The site on the pentapeptide repeat-containing protein from Wenyingzhuangia posed a mixed chemical problem. Its strands and adjoining loops placed acidic side chains beside exposed aromatic and aliphatic ones, so a binder had to cover nonpolar surface while accommodating carboxylates that are costly to remove from water. All structures and binding effects described here were computed, and none is an experimental observation.

Target sequence: MEDYFDEVVFTHKDFLYKEFPKGEYEQCTFQNVDFLNANLTKCTFIDCDFVDCNFSNAKLRDVTFINANFSNCKMLGMHFNECNSFGFSMSFENCQLNDSSFYQVQLKGTKFVNSKLVSVDFSKADLTNAILSQCDLLNATFEQTLLVHTDFRTSVHYNINPEKNNIKGAKFSLSSVAGLLNVYKIAIDETS

Starting minibinder, 63 residues: MARKKMTPEQIRRRRDEYFAIAFAEGMDPEEAIEQVTRAMGEKPTPESLRRYRALLYEFLARQ

In silico complex, binder last:
Amino acid sequence: MEDYFDEVVFTHKDFLYKEFPKGEYEQCTFQNVDFLNANLTKCTFIDCDFVDCNFSNAKLRDVTFINANFSNCKMLGMHFNECNSFGFSMSFENCQLNDSSFYQVQLKGTKFVNSKLVSVDFSKADLTNAILSQCDLLNATFEQTLLVHTDFRTSVHYNINPEKNNIKGAKFSLSSVAGLLNVYKIAIDETS
Amino acid sequence: MARKKMTPEQIRRRRDEYFAIAFAEGMDPEEAIEQVTRAMGEKPTPESLRRYRALLYEFLARQ
Repeated sequence: MEDYFDEVVFTHKDFLYKEFPKGEYEQCTFQNVDFLNANLTKCTFIDCDFVDCNFSNAKLRDVTFINANFSNCKMLGMHFNECNSFGFSMSFENCQLNDSSFYQVQLKGTKFVNSKLVSVDFSKADLTNAILSQCDLLNATFEQTLLVHTDFRTSVHYNINPEKNNIKGAKFSLSSVAGLLNVYKIAIDETS
Repeated sequence: MARKKMTPEQIRRRRDEYFAIAFAEGMDPEEAIEQVTRAMGEKPTPESLRRYRALLYEFLARQ
């Protein structure tokens, strides 16, 4: 192991020259840190909180995320599918995840709260028991996705083909459930 | 910012957490030994796997 940080609070001042120590971070908090285009390859984050950070286009190859919590983060175009799968777990609140990939990622029980998931790839992901609360899923892709007991009741703009995804026990609001019907090319009357 | 190495106690606690994760993910003991060896940053060899098997036994004894 290279460097080890335990229970450290990092801020913008700690990375002024965008030097990101490769190593392991446990129980650390990253407040207002600029990770734009950062190379985080093989870094480990365990029980870490990221608040007001910008991760857009960061390189995630072989990054370990175990119980990583993101709040108010800009995370455009992230390739979570390149992360180490061992222990992979995280949560998102008030995050912008547009254009990111969770292709084939294990997301059981994951919480996405008040987050933008526009054009996110969830193909072949496991979202069993996940909660997507108040999320915008416009153009998000669901193909061969496990959506068993997944909670979409407060999310909008999803387009999910029930014949290509496992939706057993998934929860939807009446107001947005039409997002399951686009495959059938039916007419839905808004005024009767 | 201060850089440091993990203490032996921190290493043991990390390894215990990784064994717990492996079993929570449904791995059997032999799979857990290999995956935790890799997660701790070690190459799985007959020697490292034998050592981590002993460490698994110690973990189970503390549960």

In the starting model, the binder's N-terminal loop ran along the target's first strand. Helix 1 crossed the neighbouring strands and, with helix 2, surrounded target Phe86. Each step was made from the best design so far, the parent sequence, and compared with it.

## Step 1: K4P

K4P was predicted to impair binding. Binder Lys4 had formed a main-chain hydrogen bond with target Tyr4, whereas proline only grazed that residue. Proline lacks an amide hydrogen and restricts the backbone, either of which could have disrupted the pairing. The starting sequence remained the parent.

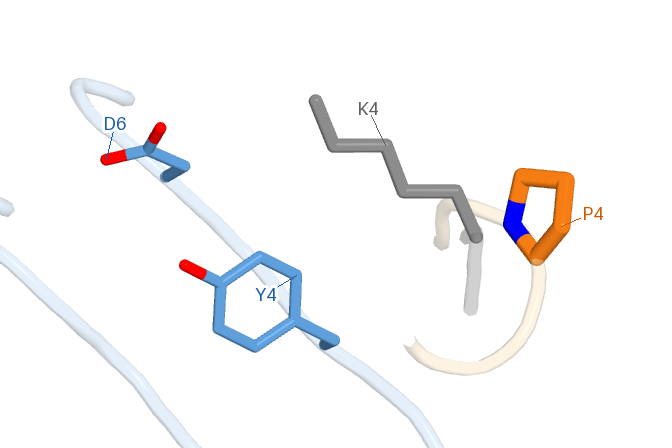
K4P beside target Tyr4 and Asp6, with the old side chain in gray, the new one in orange and target residues in blue. Each close-up shows one of several predicted models, with close polar atoms joined by dashes; a bond that most other predictions lack is treated as absent in the text.

## Step 2: M6A and I21H

Together, M6A and I21H gave a far poorer predicted binder. In the parent, Met6 rested against target Tyr4, and Ile21 in helix 1 against target Ile66 and Phe86. The variant could not be placed reliably on the target and was dropped. Lost nonpolar contact was a plausible cause, though neither substitution could be blamed alone.

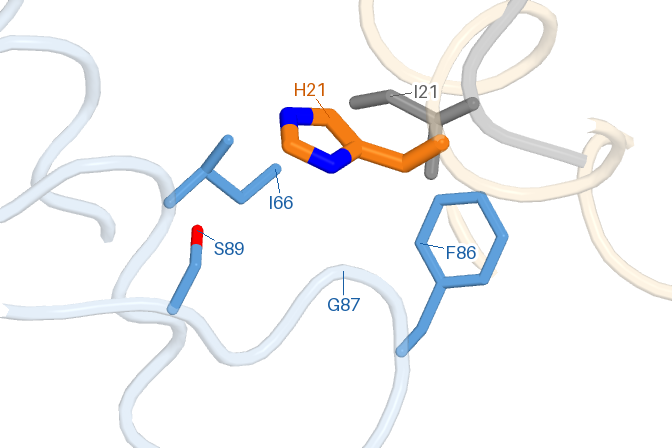
I21H with target Ile66, Phe86, Gly87 and Ser89.

## Step 3: K4L and Y18S

Predicted binding was much weaker with K4L and Y18S, and the parent sequence stood. No dependable model of the complex emerged. Binder Tyr18, in helix 1, had covered target Ile46, Ile66 and Phe86, a surface serine is too small to span. Leucine could in principle keep the main-chain bond to target Tyr4, which cast suspicion on Y18S, but the effects were not separated.

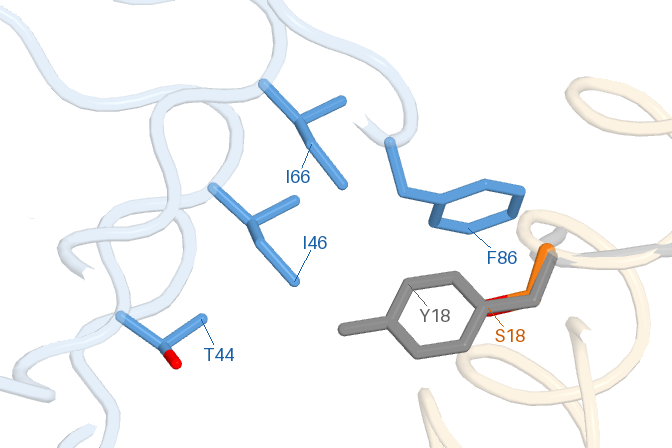
Y18S with target Thr44, Ile46, Ile66 and Phe86.

## Step 4: M6L

The loop substitution M6L was predicted to destabilize the complex and was not kept. Leucine lay against target Tyr4 just as methionine had, so the contacts did not explain the loss. A flexible, unbranched chain may simply have fitted the ring better.

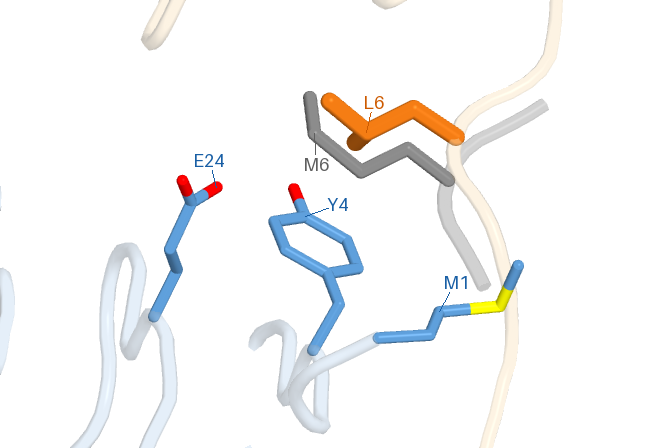
M6L with target Met1, Tyr4 and Glu24.

## Step 5: R12E and E17R

R12E and E17R, both in helix 1, were predicted to improve binding. Binder Glu17 had sat near the like-charged target Glu26 and Asp47, and arginine replaced that repulsion with a salt bridge to Asp47. Binder Ile21 also gained contact with target Gly87. Position 12 had no lasting target contact before or after, so E17R was the likelier contributor, although it was not tested alone. Both substitutions entered the parent sequence.

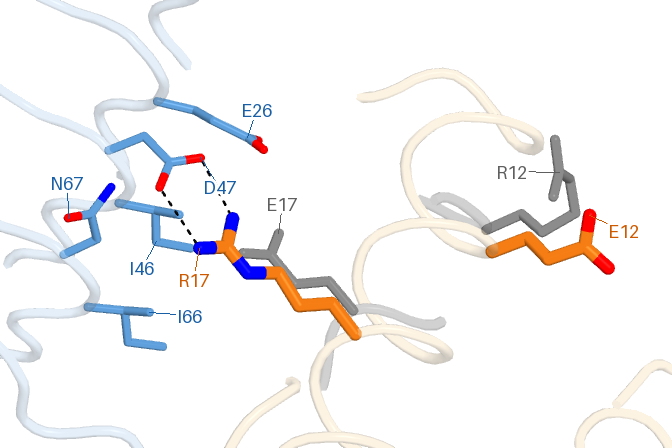
E17R and R12E with target Glu26, Ile46, Asp47, Ile66 and Asn67.

## Step 6: R17E and A39T

The variant with R17E and A39T was predicted to bind worse and was set aside. The reversion removed the salt bridge to target Asp47 and returned a carboxylate to the vicinity of target Glu26. In helix 2, Thr39 touched target Phe86 as alanine had. Binder Tyr18 and Ile21 lost target Ile66 and Gly87, respectively, while binder Arg3 and Ala22 reached target Pro21 and Phe86. The result fitted a preference for positive charge at position 17, without excluding an effect of threonine.

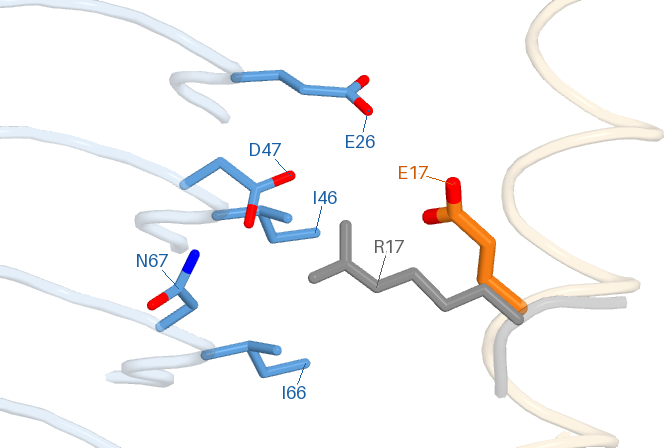
R17E with target Glu26, Ile46, Asp47, Ile66 and Asn67.

## Step 7: I11V and Y57D

I11V and Y57D produced a better predicted binder, and both were carried forward. Neither position 11 in helix 1 nor position 57 in helix 3 consistently touched the target, before or after, so the contacts offered no explanation. An indirect effect on the binder's fold or charge distribution was possible.

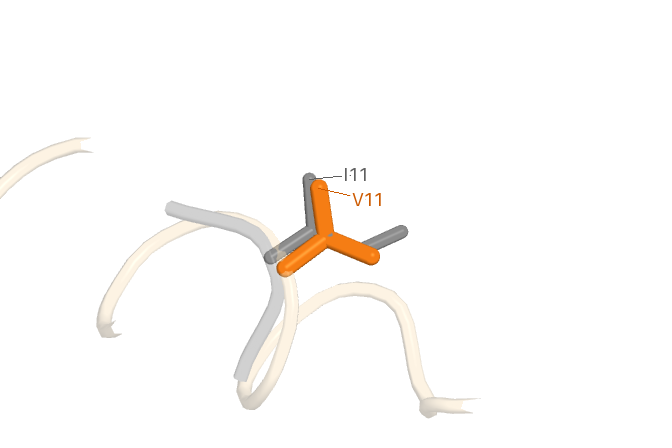
I11V, with no target residue near enough to be drawn.

## Step 8: A2V and Q10M

With A2V and Q10M, predicted binding was essentially unchanged, and the parent sequence was retained. Binder loop position 2 stayed peripheral, brushing target Val8 instead of Tyr4 and Phe5. In helix 1, Met10 lay against target Tyr4 as glutamine had, suggesting that either long, flexible chain could supply this contact. Binder Lys5 lost its contact with target Met1.

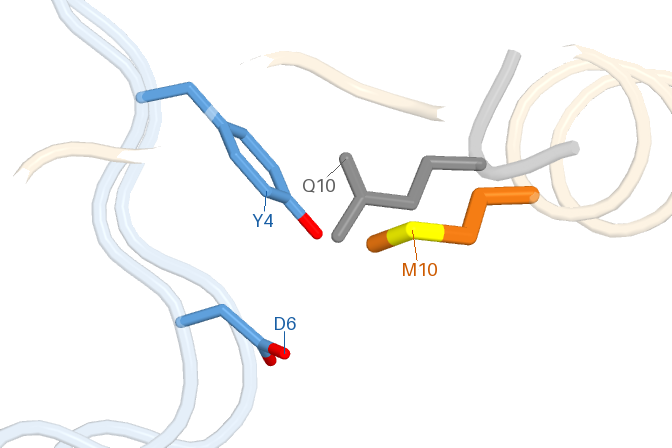
Q10M with target Tyr4 and Asp6.

## Step 9: R14K

R14K was predicted to impair binding severely and was rejected. From helix 1, Arg14 had formed salt bridges with target Glu24 and Glu26 while leaning on Ile46. Lysine kept the charge but engaged only Glu24. Its compact ammonium group presumably could not span the carboxylates as the broad guanidinium group did.

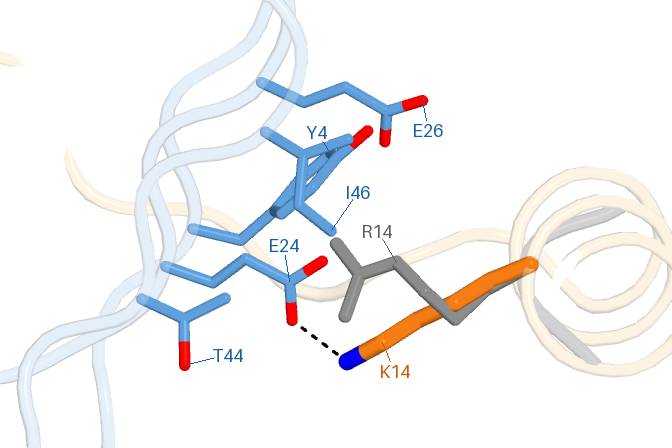
R14K with target Tyr4, Glu24, Glu26, Thr44 and Ile46.

## Step 10: R14Q

R14Q gave weaker predicted binding, so arginine stayed. Glutamine hydrogen-bonded to target Glu24 but gave up the salt bridges and the contact with target Ile46. Binder Arg13 now paired with target Glu26, a partial compensation that might explain why a neutral residue cost less than lysine had.

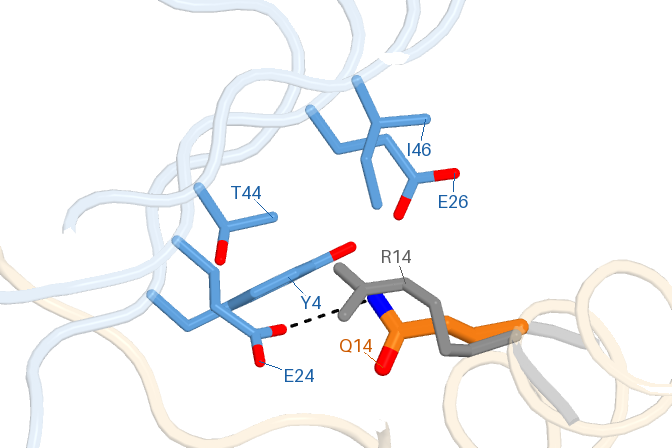
R14Q with target Tyr4, Glu24, Glu26, Thr44 and Ile46.

## Step 11: A39S

A39S, in helix 2, was predicted to stabilize the complex and joined the parent sequence. Serine sat against target Phe86 as alanine had, and no new hydrogen bond to the target appeared. The gain belonged to this substitution alone, but its cause was not evident from the contacts.

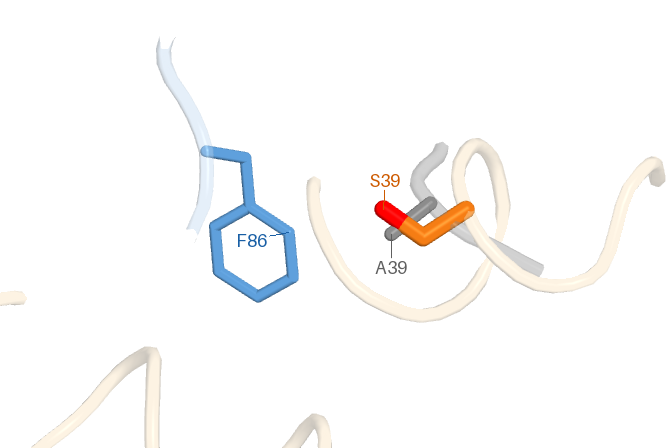
A39S with target Phe86.

## Step 12: R14P

The R14P variant was predicted to bind far worse and was discarded. Proline scarcely reached target Glu24 and Glu26, lost Ile46, and probably distorted helix 1. Binder Lys4, Lys5 and Ser39 also lost their packing against target Tyr4, Met1 and Phe86, respectively, suggesting a broad shift of the interface. New salt bridges from binder Arg13 to target Asp6 and Glu26 did not make up the difference.

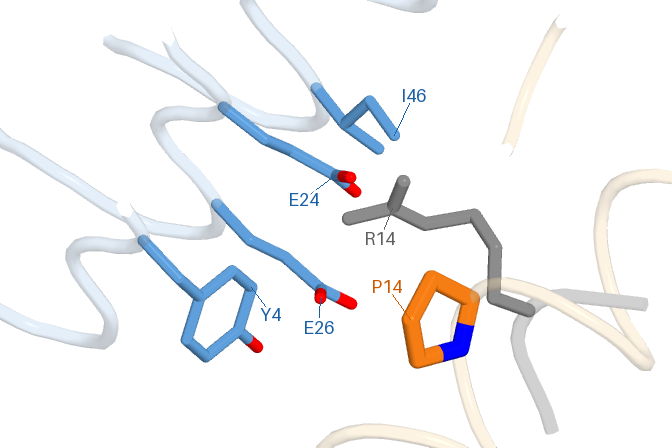
R14P with target Tyr4, Glu24, Glu26 and Ile46.

## Step 13: R17H and Q35R

Combining R17H with Q35R yielded a poorer predicted binder, and neither was kept. Histidine, shorter and mostly neutral, lost the salt bridge to target Asp47 and only skimmed Ile46 and Ile66. Arg35 in helix 2 preserved glutamine's contact with target Phe86, while binder Lys5 parted from target Met1. The lost salt bridge was the simplest explanation, though a cost from Q35R remained possible.

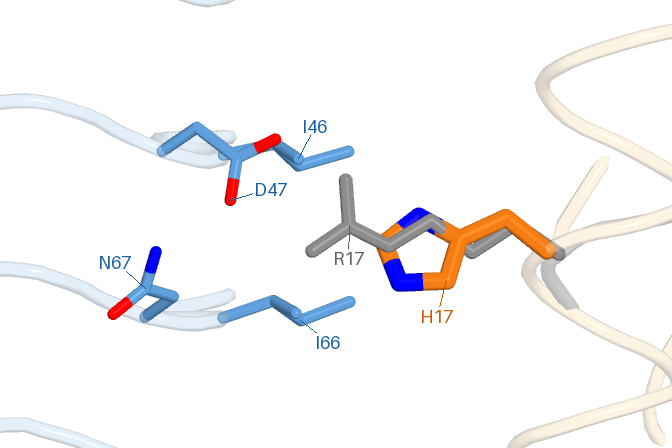
R17H with target Ile46, Asp47, Ile66 and Asn67.

## Step 14: R14N

R14N was predicted to destabilize the complex greatly, leaving the parent sequence in place. Like glutamine, asparagine offered only a hydrogen bond to target Glu24 in place of arginine's contacts. Binder Arg13 and Arg17 turned to target Glu26, and Arg13 also hydrogen-bonded to target Tyr4, but binder Ser39 lost target Phe86. Neighbouring arginines apparently could not replace one at position 14.

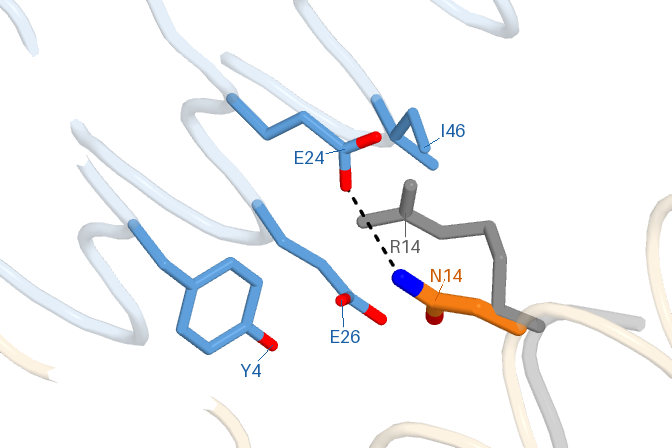
R14N with target Tyr4, Glu24, Glu26 and Ile46.

## Step 15: S39N

Predicted binding was weaker after S39N, and serine was retained. Asparagine still touched target Phe86, and binder Ile21 gained contact with target Gly87, so the contacts did not account for the decline. The larger polar amide may have been harder to accommodate beside the ring.

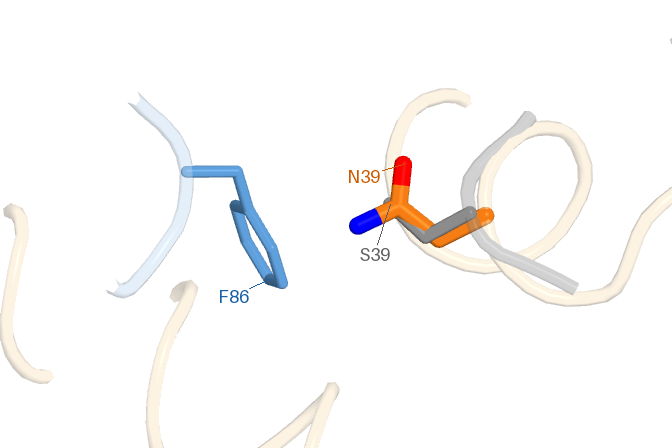
S39N with target Phe86.

## Step 16: Q10F and Y18L

Q10F with Y18L made a much poorer predicted binder, and the pair was not adopted. Binder Phe10 lay against target Tyr4 and Asp6 but could not reproduce the hydrogen bond that Gln10 made to Asp6 in this parent. Binder Leu18 kept target Phe86 but lost Ile46, while binder Glu25 gained contact with Phe86. Either the missing hydrogen bond or the reduced nonpolar coverage could have been responsible.

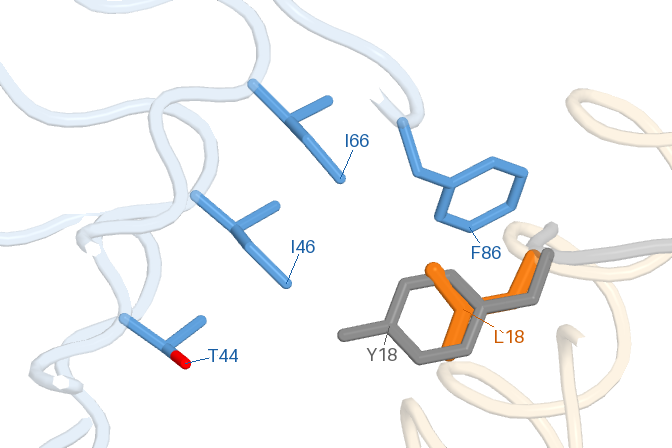
Y18L with target Thr44, Ile46, Ile66 and Phe86.

## The resulting design

The best design came from step 11. It carried I11V, R12E, E17R, A39S and Y57D, had a confidently modelled interface, and was predicted to bind far better than the starting sequence.

Final sequence: MARKKMTPEQVERRRDRYFAIAFAEGMDPEEAIEQVTRSMGEKPTPESLRRYRALLDEFLARQ

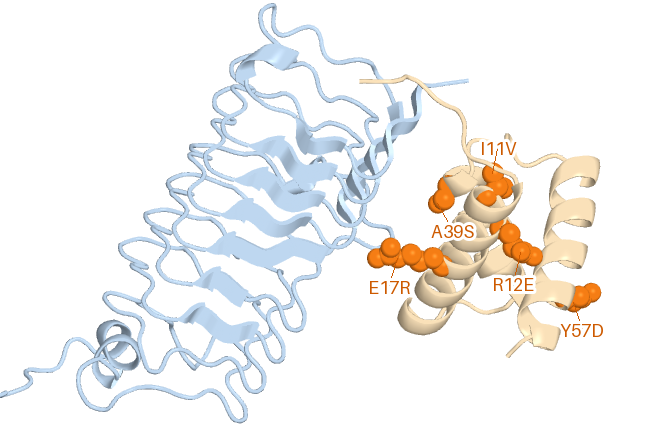
The whole final complex, with the target in pale blue, the binder in pale orange and side chains that differ from the start as orange spheres.

Opposite the target's acidic residues, the predictions favored arginine. The clearest case was binder Arg14, which linked target Glu24 and Glu26 while covering Ile46, and for which lysine, glutamine, asparagine and proline all fell short. Binder Arg17, facing target Asp47, appeared preferable to glutamate or histidine, though only from paired substitutions.

Over target Ile46, Ile66 and Phe86, the favored design kept an aromatic Tyr18 and an aliphatic Ile21, again on evidence from pairs. At binder position 39, beside Phe86, the small serine fared better than alanine or asparagine. Along target Tyr4, the predictions favored a binder backbone able to hydrogen-bond at position 4 and methionine over leucine at position 6, while glutamine or methionine appeared acceptable at position 10. They argued against proline at positions 4 and 14, negative charge facing the target's carboxylates, and smaller or more polar replacements at positions 18 and 21.